Designing an antibody against a bacterial EF-hand domain-containing protein

A largely helical surface that mixes greasy side chains with charged ones poses a chemical problem: a binder must cover the former without stranding the latter away from water. Here the target is an EF-hand domain-containing protein from Planctomycetia, and the binder is an antibody Fv. All structures and binding effects below come from computation rather than measurement.

Target sequence: MTTLAAPTTWVESIGALRLPSRSDRRLRELMDRNNEGRLSPDEREELESLVELSESMSLVRAEALRLLGRSPQ

Starting antibody: VH: QVQLVQSGAEVKKPGSSVKVSCKASGDNFFTLVISWVRQAPGQGLEWMGGIKSYSGTPNYAPKFQDTVTITADKSTNTVYMEMRSLRSEDTAVYYCASWSFMQEPPLVLDPWGQGTLVTVSS VL: QSALTQPASVSGSPGQSITISCTGTSSDVEGFGFVSWYQQHPGKAPKLMIFDDSKRPSGVSNRFSGSKSGNTASLTISGLQVEDEADYYCSSLIISELRYVFGGGTKLTVL

Predicted structure:
Amino acid sequence: MTTLAAPTTWVESIGALRLPSRSDRRLRELMDRNNEGRLSPDEREELESLVELSESMSLVRAEALRLLGRSPQ
Amino acid sequence: QVQLVQSGAEVKKPGSSVKVSCKASGDNFFTLVISWVRQAPGQGLEWMGGIKSYSGTPNYAPKFQDTVTITADKSTNTVYMEMRSLRSEDTAVYYCASWSFMQEPPLVLDPWGQGTLVTVSS
Amino acid sequence: QSALTQPASVSGSPGQSITISCTGTSSDVEGFGFVSWYQQHPGKAPKLMIFDDSKRPSGVSNRFSGSKSGNTASLTISGLQVEDEADYYCSSLIISELRYVFGGGTKLTVL
């Protein structure tokens, strides 16, 4: 078993992580373009990066909330 | 809303392989994580593995790692589960189920496909 | 082997309340975080009834409630009806592995 101790307040801040609103808006815009078949190659790379980041943040946030005994909002 | 539609029932001989499809309708296939869950007759639900639709990166339960291959085809919004070296105990209903990290609730398997019966008999 | 233990069966009469338990039984206690409950009628796909321990999806009757205390989650069905007769599965996600685990299932009989 490998574990690290961390301050509770730091774990709480991880549980509150969200994409900044401009990044979230950009991600949703790119997803709409993809669904409409209007995504350029550069925009596809940007979309894939934002999707990967968003997924990683969701998983890390979920684990932090689990450790704190809290439900996602 | 995402809907998942699976391919039809299959009857297979031991030692052969089967490839079941799961087509996602609706927008944002790119954001889906699709899992495969099987259920042998009279038995419970057993998670087999899943795949991130955007990257095509699969992960597997250890029990299935050597016999199952999960793939995604972004051009058709379809995920496939192929099981090799079939045995009679692989007779089961195979479900796909998904979640999206862009929609609530995340990390929960909803919706589910209708299921695909695979019968393996000699 | 399931990491989540459920009773094999429970029964109740119409109008009564019943509770189905789901207990983490492996060393993987950390994977017992957010519990979901699924209802499955014969020949049908599972249907999500409870998520995040206690939340109901839209369209699910408020007769279904979920709770979690320590290493045990509970699904309670009040005002039991004949159509509630089904198999019920708890589930949890091991987030670090993106791996779902299911309980063994509980057959609910309405007498």

H: and L: mark the antibody's heavy and light chains, each numbered sequentially; unprefixed residues belong to the target. Each round alters the running best, initially the starting antibody, and is compared with it.

H:S53, in CDR-H2, has no lasting target contact. Does the H:S53→Q variant gain or lose affinity? Neither; predicted affinity is conserved. Glutamine finds no partner either, so serine stays.

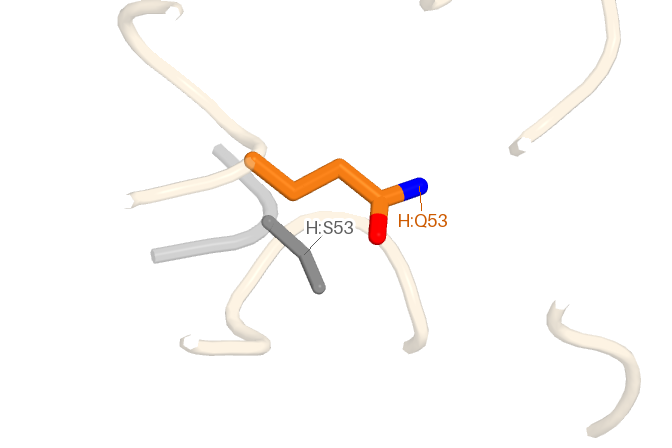
H:S53→Q, with no target residue close enough to draw; close-ups show old side chains in gray, new ones in orange and target residues in blue. In every panel, a dashed line is a polar contact in that particular model; the description keeps to bonds found in a majority of the models.

L:F34, in CDR-L1, lies against A62, L65, R66, R70, S71 and P72. If L:F34→V were the only difference, would binding remain the same? No, it is predicted to decrease. The complex can no longer be modelled reliably. Valine is probably too small to span this patch between helix and tail, and phenylalanine stays.

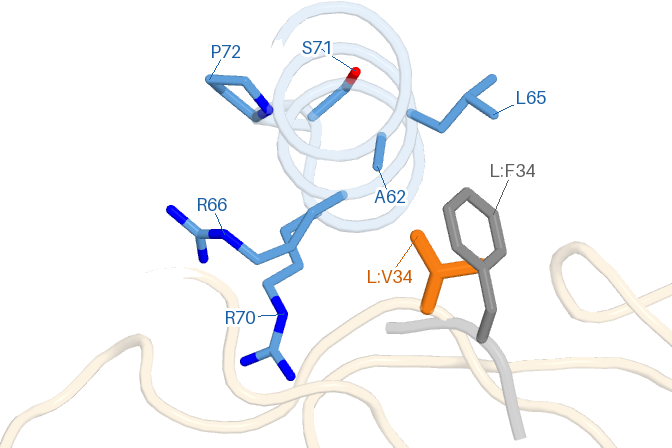
L:F34→V with A62, L65, R66, R70, S71 and P72.

H:F30, in CDR-H1, rests on L47, E48 and V51. Does binding rise after H:F30→M? No, modelled binding stays flat. Methionine keeps L47 and E48 but lets go of V51, suggesting that a ring is dispensable here. The change is not kept.

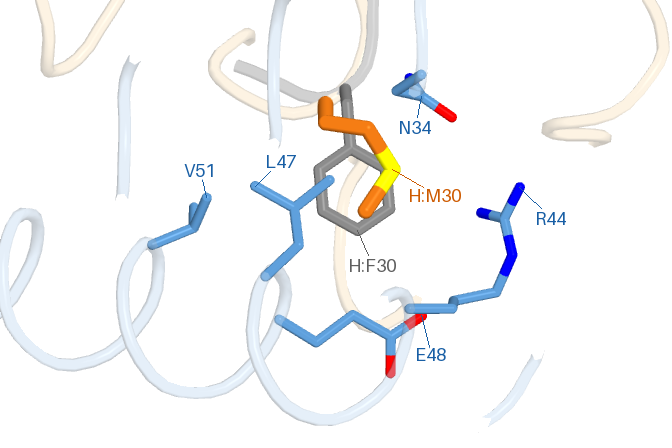
H:F30→M with L47, E48 and V51.

L:E30, in CDR-L1, leans on R66. Assuming L:E30→V is introduced, is binding predicted to drop? No, it is predicted to stay level. Valine makes no persistent contact, while H:D27 loses N35 and L:F34 loses S71. These contacts apparently contribute little, and the running best stands.

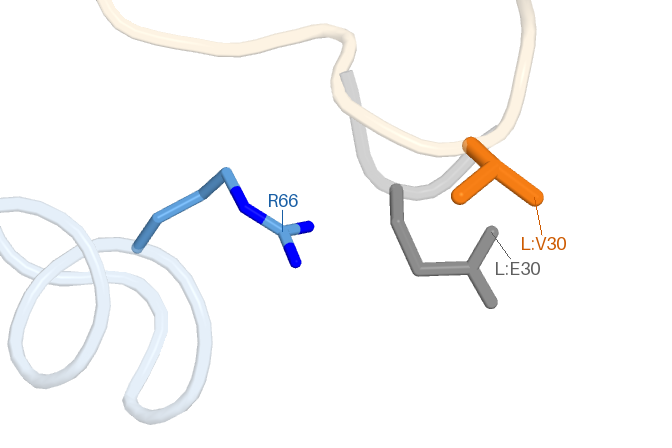
L:E30→V with R66.

H:F30 still meets L47, E48 and V51, while H:P106, in CDR-H3, has no stable partner on the target. Does H:F30→I + H:P106→A gain or lose affinity? It gains predicted affinity and becomes the running best. Isoleucine holds L47 and E48, much as methionine did, and alanine stays clear of the target. A better fit or a more relaxed loop could be responsible, but neither change can be credited alone.

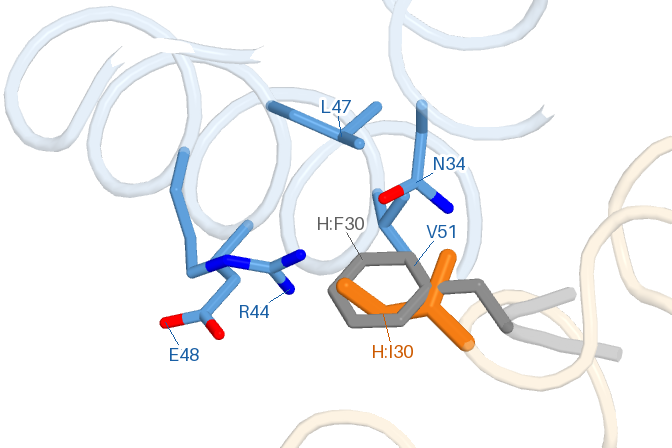
H:F30→I with L47, E48 and V51.

H:T31, in CDR-H1, sits against M31. With H:T31→G as the only difference, would binding remain the same? Yes, it is expected to. Glycine only grazes M31, so the threonine side chain seems to add little. The change is set aside.

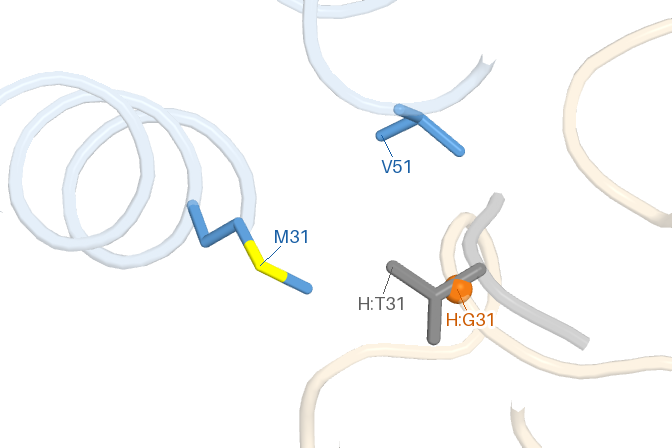
H:T31→G with M31 and V51.

In the running best, L:E30 just brushes M1. Does binding rise after L:E30→Y? No, computed binding stays flat. Tyrosine forms a backbone hydrogen bond with R66, which needs no particular side chain. As with valine, the position appears tolerant, and glutamate stays.

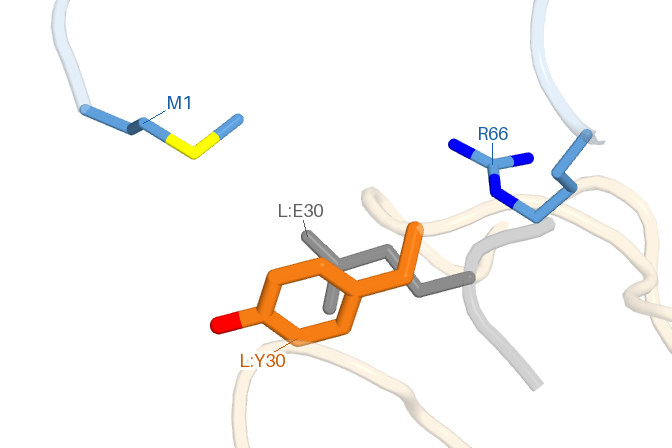
L:E30→Y with M1 and R66.

H:L107, in CDR-H3, lightly touches L59 and A62. Is binding predicted to drop with H:L107→V? Yes, it is, so leucine stays. Valine still grazes L59 but no longer reaches A62. Leucine's extra length may fill space against the helix or support its own loop.

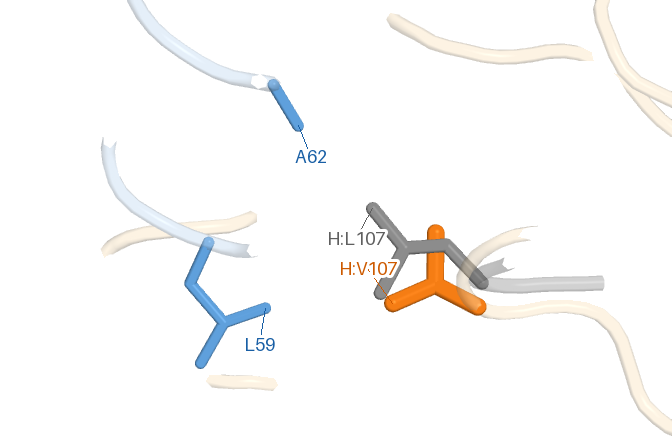
H:L107→V with L59 and A62.

H:T31 remains against M31. Does the H:T31→A variant gain or lose affinity? Neither; modelled affinity is conserved. Alanine skims M31 and V51, and H:I30 now meets M31. Like glycine, it suggests that a smaller residue suffices here, but it is not kept.

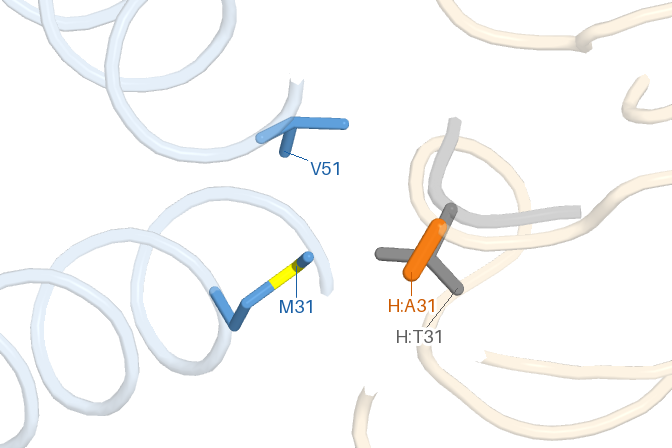
H:T31→A with M31 and V51.

H:W99, in CDR-H3, makes only glancing contact with L59. If H:W99→R were the only difference, would binding remain the same? No, it is predicted to increase, and the change is carried forward. Arginine forms a salt bridge with E55. The likely benefit is that a bulky, underused ring gives way to a long, positive side chain that complements the acid.

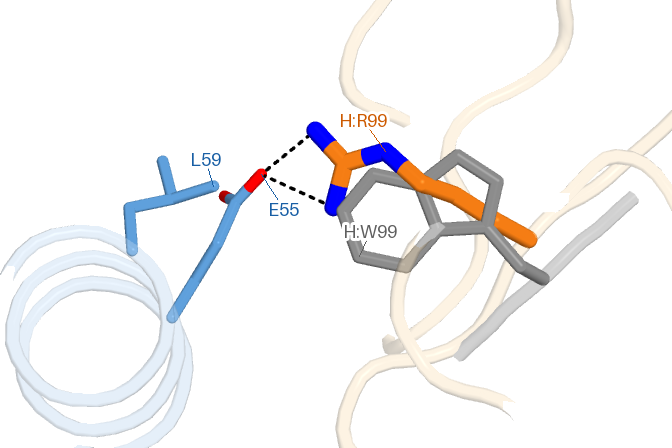
H:W99→R with E55 and L59.

H:D27, in CDR-H1, rests against N35. Does binding rise after H:D27→Y? No, predicted binding stays flat. Tyrosine brushes M31 and N35. Neighbouring H:N28 loses its backbone hydrogen bond to N35, but settles against N34 and hydrogen-bonds to it and to the M31 backbone. The exchanges seem to cancel, and aspartate stays.

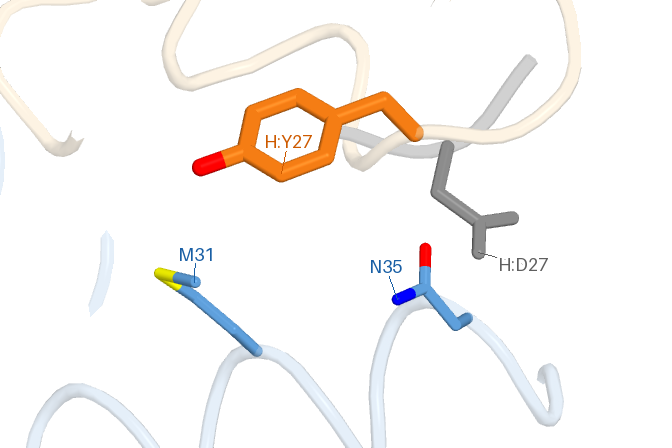
H:D27→Y with M31 and N35.

L:L98, in CDR-L3, lies against L59. Assuming L:L98→E is introduced, is binding predicted to drop? No, it is predicted to rise, giving a new running best. Glutamate keeps the L59 contact but brings its negative charge close to E55, which would normally be unfavorable. The contacts do not explain this gain.

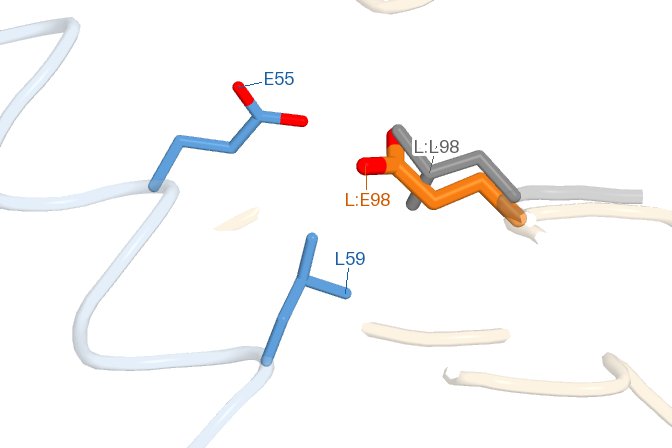
L:L98→E with E55 and L59.

H:K52, in CDR-H2, lies along E55 and forms a salt bridge with it; L:D52, in CDR-L2, touches P72. Does H:K52→Y + L:D52→M gain or lose affinity? It loses a great deal of predicted affinity and is discarded. No dependable binding arrangement emerges. Removing a positive partner of E55 is a plausible cause, but the change beside P72 could matter as much.

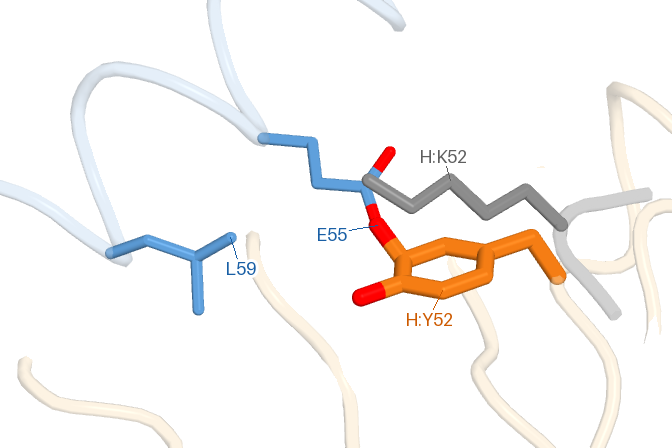
H:K52→Y with E55 and L59.

L:F32, in CDR-L1, has no regular target contact. With L:F32→L as the only difference, would binding remain the same? Yes, it is expected to. Leucine just reaches R66, apparently too lightly to matter, and phenylalanine stays.

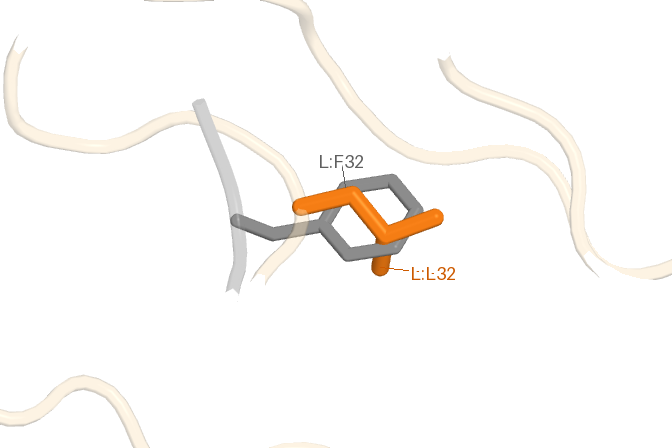
L:F32→L, with no target residue close enough to draw.

H:D110, in CDR-H3, does not engage the target. Does binding rise after H:D110→Y? Yes, computed binding rises, and the change is kept. Tyrosine makes no lasting contact either. However, H:I30 gains contact with M31, H:T31 with V51 and H:F101 with L27, while H:K52 stops lying along E55 but retains its salt bridge. The effect is probably indirect, perhaps through a shift in the heavy-chain loops.

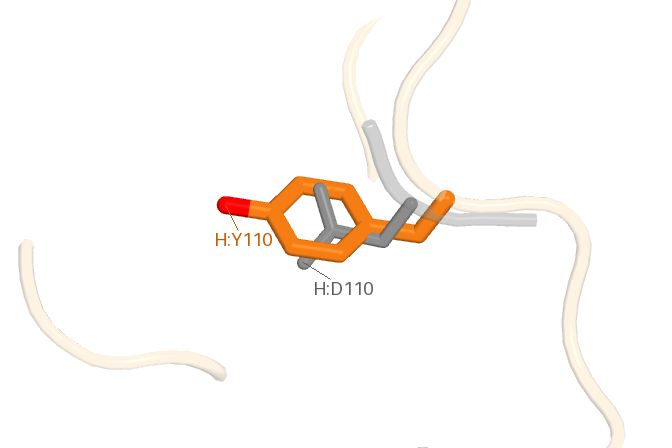
H:D110→Y, with no target residue close enough to draw.

L:E97, in CDR-L3, holds no persistent contact with the target. Is binding predicted to drop with L:E97→Q? No, it is predicted to stay level. Glutamine also remains unengaged, though L:V29 now meets T3. The charge here seems unimportant, and the running best stands.

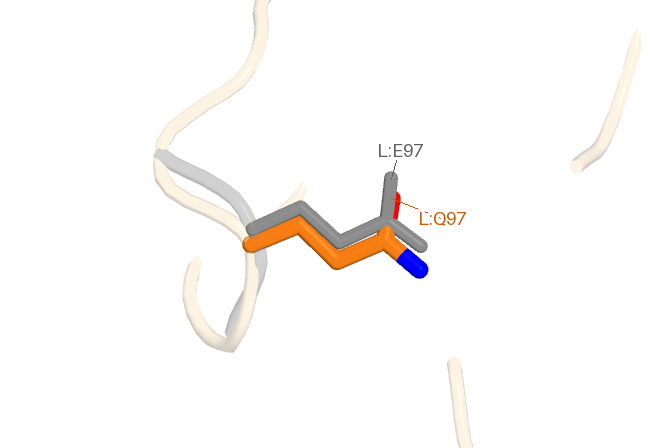
L:E97→Q, with no target residue close enough to draw.

The overall best design carries H:F30→I + H:P106→A + H:W99→R + L:L98→E + H:D110→Y. Its interface is modelled with confidence, and it is predicted to bind far better than the starting antibody.

Final antibody: VH: QVQLVQSGAEVKKPGSSVKVSCKASGDNFITLVISWVRQAPGQGLEWMGGIKSYSGTPNYAPKFQDTVTITADKSTNTVYMEMRSLRSEDTAVYYCASRSFMQEPALVLYPWGQGTLVTVSS VL: QSALTQPASVSGSPGQSITISCTGTSSDVEGFGFVSWYQQHPGKAPKLMIFDDSKRPSGVSNRFSGSKSGNTASLTISGLQVEDEADYYCSSLIISEERYVFGGGTKLTVL

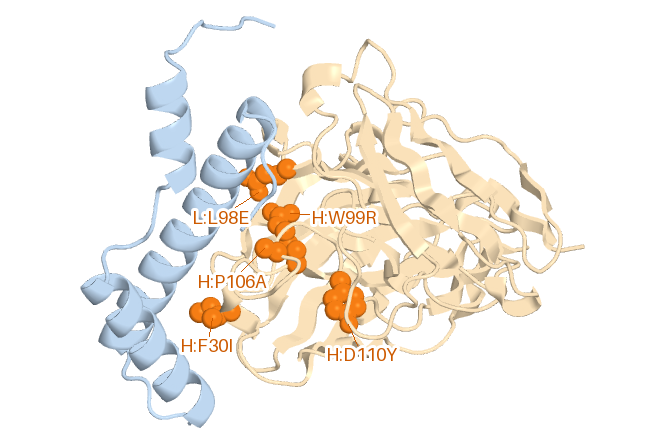
The whole final complex, with the target pale blue, the binder pale orange and side chains that differ from the start as orange spheres.

What does this target want? The predictions favor positive and hydrogen-bonding partners for its acids: H:K52 and H:R99 form salt bridges with E55, H:Y54 hydrogen-bonds to it, and framework residue H:K74 pairs with E48. They also favor nonpolar cover along the helices, with a broad ring at L:F34 over A62, L65, R66 and P72, and leucine's reach at H:L107. H:I30, H:F101, H:M102 and L:I95 supply further cover, though the last three are never varied.

The predictions also favor glutamate over leucine at L:98 and tyrosine over aspartate at H:110, for reasons that remain uncertain. H:27, H:31, H:53, L:30, L:32 and L:97 tolerate the replacements tried but gain nothing from them. Avoid shrinking L:F34 or H:L107 to valine, and avoid combining H:K52→Y with L:D52→M.